# One Step at a Time: Building an Antibody Interface on a Toxin Domain

The target is the restriction endonuclease fold toxin 5 domain-containing protein from Burkholderiales; the sequence used may be only one domain of it. The binder is an antibody Fv, a heavy variable domain (H:) paired with a light one (L:). Residues are numbered sequentially along each chain, not by an antibody scheme.

Target sequence: MSEEARAYQARVSGFPPGAEWNYAGVDFDGFRSSECLLLEAKARYDQFFDEFDVPEDWWKGDQPLMAEANRQSLAAQPMPPTQLHWYFMQPVSYSYFSRIFAAMRLPIQTYYYP

Starting design: VH: QVQLVQSGAEVKKPGESVKVSCKASGYDFEDRSLHWVRQAPGQGLEWMGWIKPEDGKTQYNEKFKGRVTITADKSTSTAYMELSSLRSEDTAVYYCARLGVLGNYWGQGTTVTVSS VL: DIQMTQSPSSLSASVGDRVTITCKASQNDNKRRAWYQQKPGKAPKLLISSASILQSGVPSRFSGSGSGTDFTLTISSLQPEDFATYFCQQYYKKRITFGQGTKVEIK

The site has two parts. One is an acidic loop, target Asp50 to Asp57, in which Phe52, Val54 and Pro55 sit among the acids. The other is a helical face running from target Pro91 to Met104, with Val92, Ser95, Tyr96, Arg99, Ile100 and Ala103 between them.

In the starting model, H:Arg32 and H:Arg98 pair with target Asp53, H:Lys52 pairs with Glu51, and L:Arg32 pairs with Asp50 and Asp57. H:Val101 and H:Leu102 pack between loop and helix.

Nothing here was measured in a lab: the structures are computed, and each effect is called from how well a structure prediction model rates the interface. Each step mutates the working design, which is replaced only when a variant is predicted to be better.

## 1. Step 1: H:D55K

H:D55K swaps an acid for a base in CDR-H2: good idea or bad idea for binding?

Result: Neither, really; predicted binding holds steady, and the working design stays as it is. H:Asp55 has no steady contact with the target, and H:Lys55 has none either. Reversing a charge probably matters little here because the side chain does not reach the target.

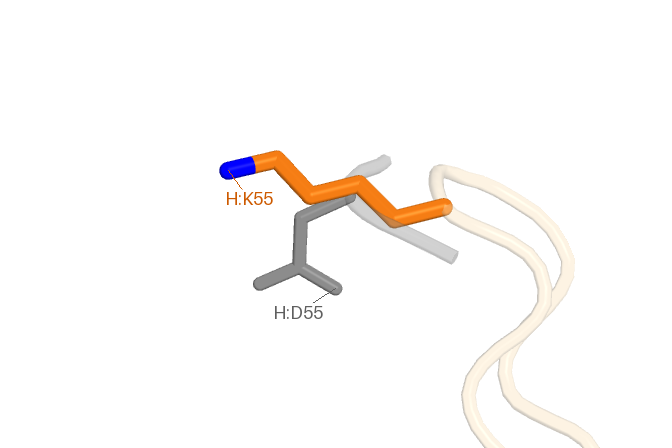
Close-up of H:D55K, with the old side chain in gray and the new one in orange; no target residue is close enough to be drawn in blue. Only one of the repeated predictions is pictured each time, with dashes for its possible hydrogen bonds; the text goes by what most predictions agree on, which may be fewer bonds.

## 2. Step 2: H:D31Y with H:R32Y

A colleague thinks that the variant carrying H:D31Y and H:R32Y, neighbors in CDR-H1, binds more poorly than the working design. Is that so?

Result: No, it is predicted to bind more strongly, and it becomes the working design. H:Asp31 only grazes target Arg44 and Gln90, while H:Tyr31 packs against Pro91. H:Arg32 gives up its salt bridge to Asp53 and its side-chain hydrogen bonds to the backbone of Asp46, Phe49 and Asp50; H:Tyr32 packs on Asp53 and Val92. Contacts from H:Ser33 and H:Lys52 to Glu51 are partly lost, but H:Trp50 now packs there. Perhaps aromatic surface suits the nonpolar Pro91 and Val92, though the pair cannot be split into separate effects.

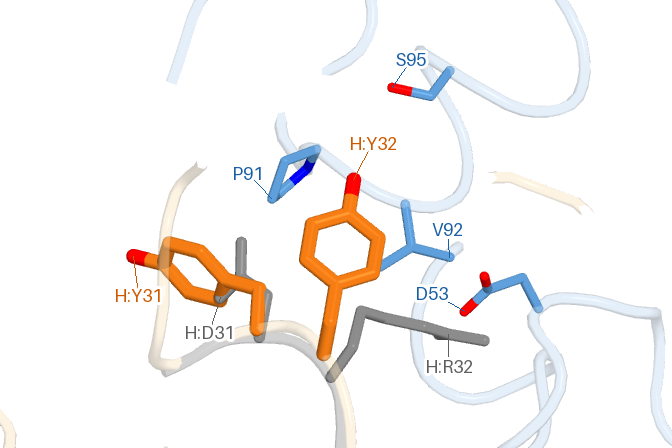
Close-up of H:D31Y and H:R32Y, the old binder laid onto the new pose, with target Asp53, Pro91, Val92 and Ser95.

## 3. Step 3: H:Y32H

Indicate whether H:Y32H, in CDR-H1, raises, lowers or preserves binding to the target.

Result: It lowers predicted binding, and by a large margin, so the working design keeps H:Tyr32. The tyrosine packs on target Asp53 and Val92; the histidine makes only marginal contact with both. The backbone hydrogen bond from H:Leu102 to Arg99 also goes. A likely reason is that histidine, though aromatic, is smaller and more polar than tyrosine, and so covers Val92 less well.

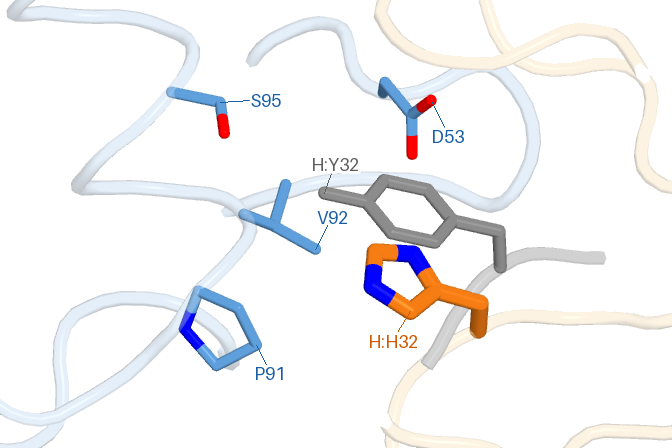
Close-up of H:Y32H with target Asp53, Pro91, Val92 and Ser95.

## 4. Step 4: H:Y32Q with L:D29G

Do H:Y32Q in CDR-H1 and L:D29G in CDR-L1 together confer improved recognition of the target?

Result: No, recognition is predicted to worsen, and the working design is unchanged. H:Gln32 no longer packs on target Asp53 and only grazes Pro91 and Val92. On the light chain, L:Asp29 lies near Asp57, an acid facing an acid; L:Gly29 removes that clash of charge but makes no steady contact of its own. L:Asn30 gains a hydrogen bond to Asp57, and H:Arg98 a salt bridge to Asp53. The lost tyrosine packing may outweigh these gains, but the two mutations came together and their shares are unknown.

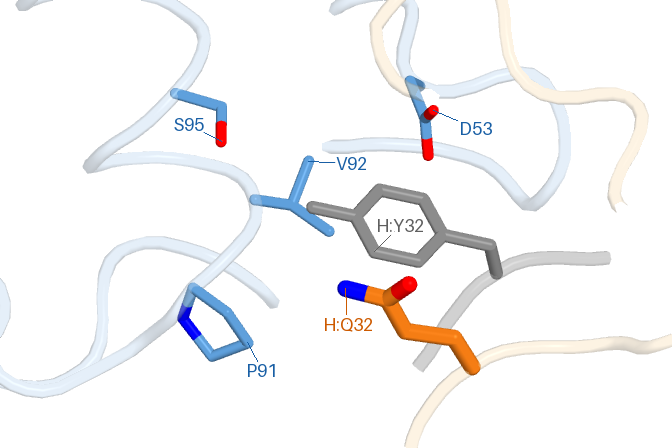
Close-up of H:Y32Q with target Asp53, Pro91, Val92 and Ser95.

## 5. Step 5: L:Y91S

Does the binder bind the target better with L:Y91S, in CDR-L3?

Result: Yes, better, by prediction, and the mutation is carried forward. L:Tyr91 hydrogen-bonds to target Glu51 and packs on Phe52; L:Ser91 keeps only the packing. Elsewhere, H:His35 gains packing on Glu51 and a side-chain hydrogen bond to its backbone, and L:Ile53 reaches Ala103, while L:Lys94 stops packing on Glu51. The smaller serine possibly leaves room for the neighboring residues to settle closer.

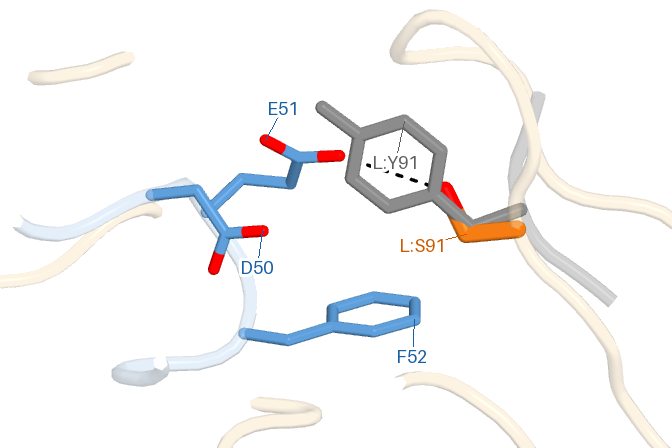
Close-up of L:Y91S with target Asp50, Glu51 and Phe52.

## 6. Step 6: L:I96S

L:I96S puts a small polar residue in CDR-L3: good idea or bad idea?

Result: Neither; binding is predicted to stay about level, and the working design keeps L:Ile96. The isoleucine packs on target Phe52, whereas the serine scarcely reaches it. L:Lys94 regains packing on Glu51. Phe52 is also covered by other binder residues, which may be why losing this one contact costs so little.

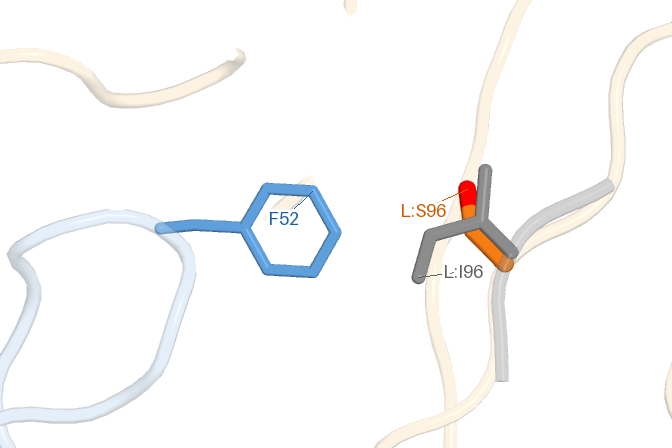
Close-up of L:I96S with target Phe52.

## 7. Step 7: H:D28G

Is a colleague right that H:D28G, at the start of CDR-H1, makes a poorer binder than the working design?

Result: No, the model expects stronger binding, and H:Gly28 joins the working design. H:Asp28 makes only slight contact with target Pro91 and Tyr112, and H:Gly28 makes no steady contact at all. Packing of H:His35 on Phe52 and of H:Leu102 on Val92 is lost too. The contacts therefore do not explain the gain.

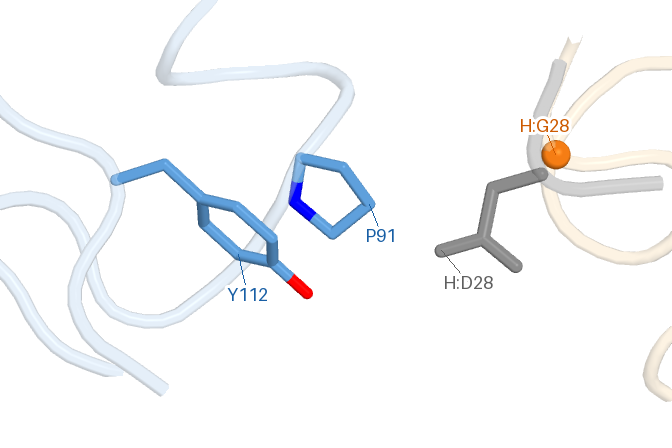
Close-up of H:D28G with target Pro91 and Tyr112.

## 8. Step 8: H:Y32V

Does H:Y32V, in CDR-H1, raise, lower or preserve binding?

Result: It lowers it, with a large predicted loss, and H:Tyr32 stays. H:Val32 loses the packing on target Asp53 and has only a weak touch on Pro91 and Val92. A new salt bridge from H:Glu54 to Arg44 does not rescue the variant, and L:Ile53 lets go of Ala103. Valine is nonpolar, so the shortfall is more likely one of size: it is too small to fill the tyrosine's place.

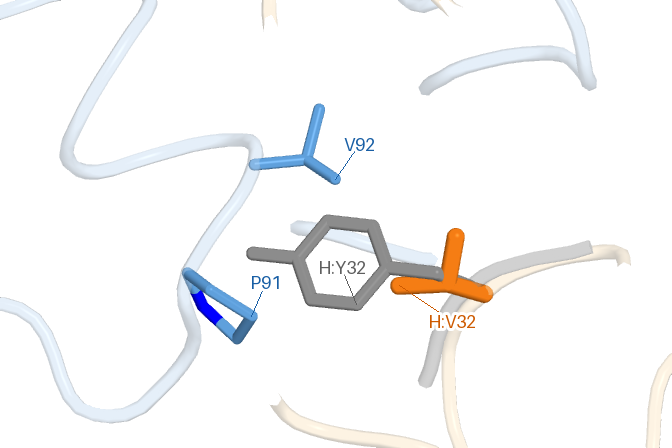
Close-up of H:Y32V, the old binder laid onto the new pose, with target Pro91 and Val92.

## 9. Step 9: H:V101I with H:L102F

Do H:V101I and H:L102F, adjacent in CDR-H3, improve recognition of the target when made together?

Result: No, recognition is predicted to be worse, and neither mutation is kept. H:Ile101 holds the backbone-to-backbone hydrogen bond with target Phe52 and the packing on Val54, but not the packing on Asp53. H:Phe102 still packs on Tyr96 and Arg99, yet loses its backbone hydrogen bonds to Asp53 and Arg99 and its packing on Asp53 and Ser95. The salt bridge from H:Arg98 to Asp53 disappears as well. Added bulk may disturb this tight stretch, but the pair alone cannot show which residue is responsible.

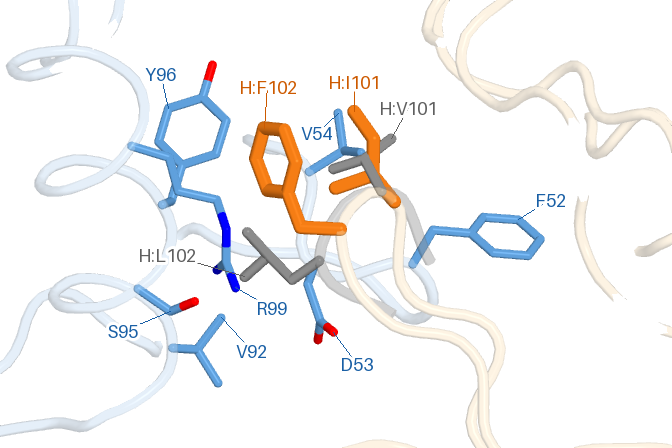
Close-up of H:V101I and H:L102F with target Phe52, Asp53, Val54, Val92, Ser95, Tyr96 and Arg99.

## 10. Step 10: H:L99F

Does the binder do better against the target with H:L99F, in CDR-H3?

Result: No, much worse, according to the prediction; the working design keeps H:Leu99. Both leucine and phenylalanine pack on target Phe52, so the direct contact survives. The damage shows nearby: H:Trp50 no longer packs on Glu51, and H:Leu102 loses both its packing on Asp53 and its backbone hydrogen bond there. The larger ring probably pushes its neighbors out of place.

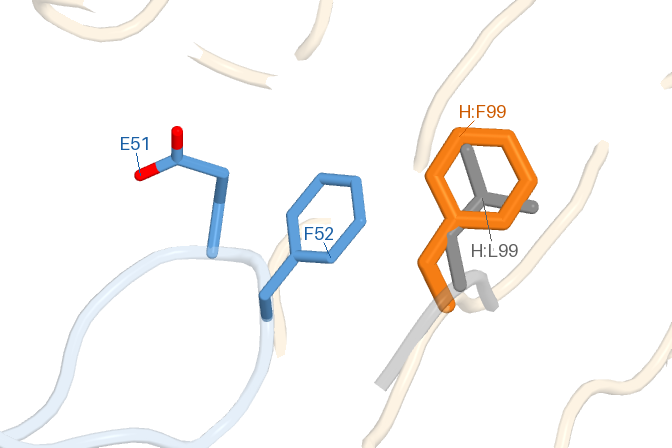
Close-up of H:L99F, the old binder laid onto the new pose, with target Glu51 and Phe52.

## 11. Step 11: H:L102F

H:L102F, in CDR-H3, now made alone: good idea or bad idea for binding?

Result: Bad idea; predicted binding drops, and H:Leu102 remains. H:Phe102 packs on target Val54, Tyr96 and Arg99, but the backbone hydrogen bonds to Asp53 and Arg99 are gone, along with packing on Asp53 and Ser95. L:Ile53 and L:Leu54 also lose contacts on the helix. Phenylalanine's bulk seems a poor match for the space leucine fills. This mutation is enough by itself to cause a loss like that of step 9.

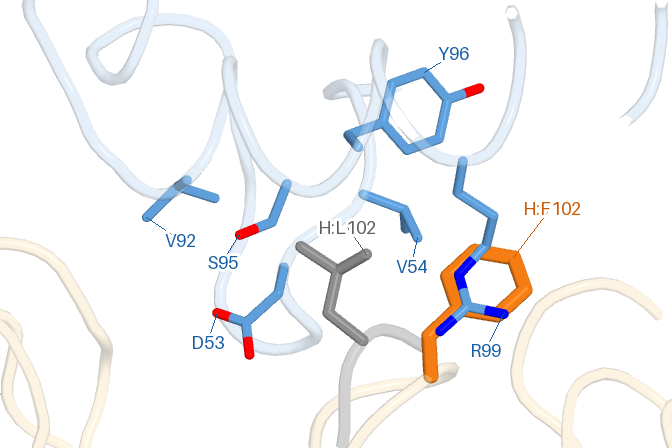
Close-up of H:L102F with target Asp53, Val54, Val92, Ser95, Tyr96 and Arg99.

## 12. Step 12: H:R98S with H:V101S

A colleague expects H:R98S and H:V101S, both in CDR-H3, to weaken the working design. Do you agree?

Result: Yes, the colleague's view matches the prediction, and the loss is large; the working design stands. H:Ser98 has no steady contact, so the salt bridge from H:Arg98 to target Asp53 is gone. H:Ser101 gives up the backbone pairing with Phe52, though its side chain hydrogen-bonds to the backbone of Val92. The whole binder shifts, and H:Ser33 and H:His35 come away from Glu51. Losing a charge partner for Asp53 is a plausible cause, but the two mutations are not separated.

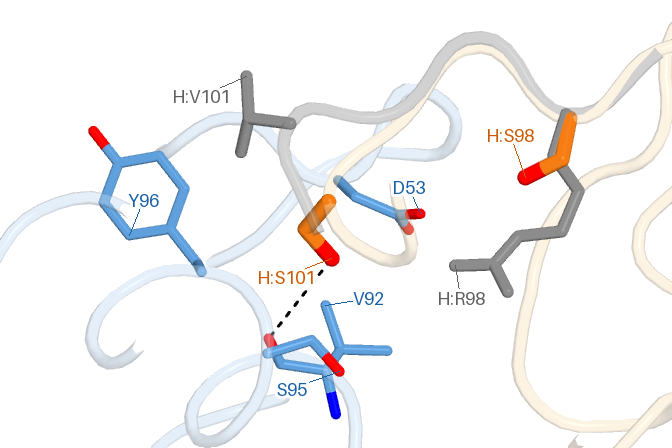
Close-up of H:R98S and H:V101S, the old binder laid onto the new pose, with target Asp53, Val92, Ser95 and Tyr96.

## 13. Step 13: H:V101I

Indicate what H:V101I, alone in CDR-H3, does to binding: raise, lower or preserve it.

Result: It preserves it, as far as the model can tell, and H:Val101 stays in the working design. H:Ile101 keeps the backbone pairing with target Phe52 and the packing on Asp53 and Val54, and adds Tyr96. The two side chains are both nonpolar and close in size, which probably explains the near tie.

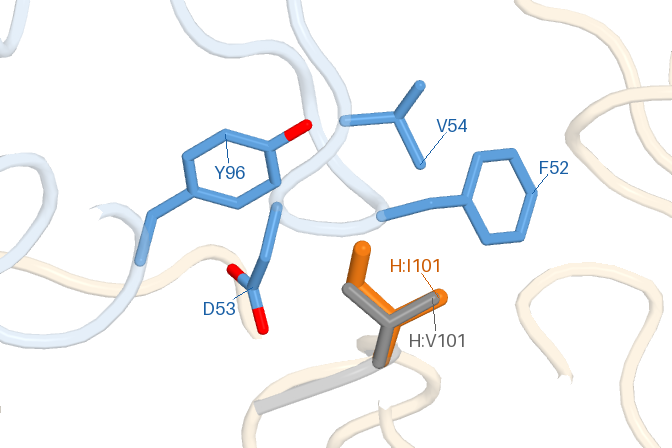
Close-up of H:V101I with target Phe52, Asp53, Val54 and Tyr96.

## 14. Step 14: H:Y32K

Does H:Y32K, placing a positive charge in CDR-H1, confer improved recognition?

Result: No, recognition is predicted to be far worse, and H:Tyr32 is retained. H:Lys32 forms a salt bridge with target Asp53 but loses the packing on Val92. H:Tyr31 leaves Pro91, and H:His35 and H:Trp50 leave Glu51. One charge pair apparently does not make up for the lost aromatic packing.

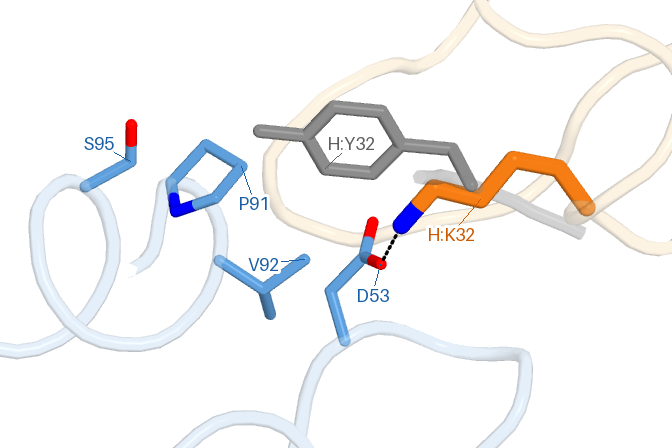
Close-up of H:Y32K with target Asp53, Pro91, Val92 and Ser95.

## 15. Step 15: L:I53L with L:S91G

Does the binder bind better with L:I53L in CDR-L2 and L:S91G in CDR-L3?

Result: No, about the same, by prediction, so the working design is unchanged. L:Ile53 packs on target Ala103, and L:Leu53 has no steady contact. L:Ser91 packs on Phe52, and L:Gly91 barely reaches it. Both contacts may be minor, although a gain from one mutation could be hiding a loss from the other.

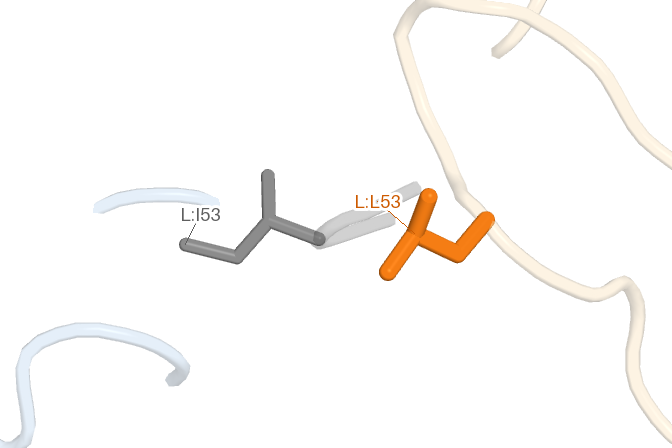
Close-up of L:I53L, the old binder laid onto the new pose; no target residue is close enough to be drawn.

## The final design

The best design is the working design set at step 7. It carries H:D28G, H:D31Y, H:R32Y and L:Y91S, and is predicted to bind far better than the starting design.

Final design: VH: QVQLVQSGAEVKKPGESVKVSCKASGYGFEYYSLHWVRQAPGQGLEWMGWIKPEDGKTQYNEKFKGRVTITADKSTSTAYMELSSLRSEDTAVYYCARLGVLGNYWGQGTTVTVSS VL: DIQMTQSPSSLSASVGDRVTITCKASQNDNKRRAWYQQKPGKAPKLLISSASILQSGVPSRFSGSGSGTDFTLTISSLQPEDFATYFCQQSYKKRITFGQGTKVEIK

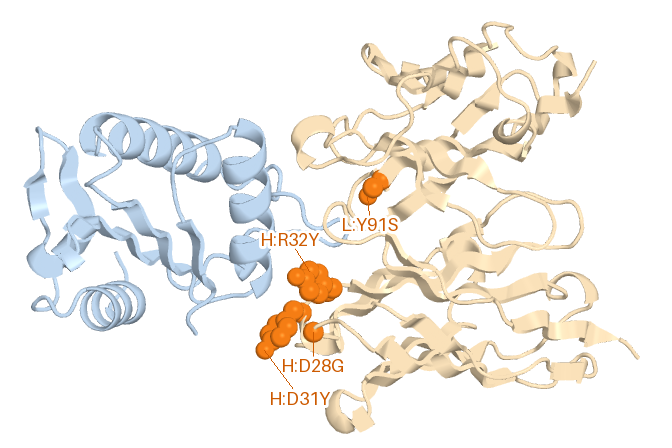
The whole final complex, target in pale blue and binder in pale orange, with the side chains that differ from the start shown as orange spheres.

## What this target wants from a binder

The predictions favor a large aromatic side chain at H:32, where tyrosine packs on target Asp53 and Val92. Histidine, valine and lysine each do far worse there, and glutamine does worse in a paired test. Neither charge, a smaller ring nor a small nonpolar group is a substitute. Tyrosine at H:31, packing on Pro91, arrived together with H:Tyr32, so its own share is unknown.

In CDR-H3, they favor leucine at H:99 and H:102, and phenylalanine is best avoided at both. H:101 accepts valine or isoleucine. Arginine at H:98 offers a salt bridge to Asp53; replacing it looks risky, but it was tested only alongside a change at H:101.

On the light chain, a small residue suits L:91: serine is favored over tyrosine, and glycine holds level in a paired test. L:96 tolerates either isoleucine or serine. L:Arg32 and L:Lys94 form salt bridges with the acidic loop, to Asp50 and Asp57 and to Glu51 and Glu56. Basic residues make chemical sense there, but neither position was tested.

At the edges, glycine is favored over aspartate at H:28 for reasons the contacts do not show, and H:55 appears too far from the target to matter much.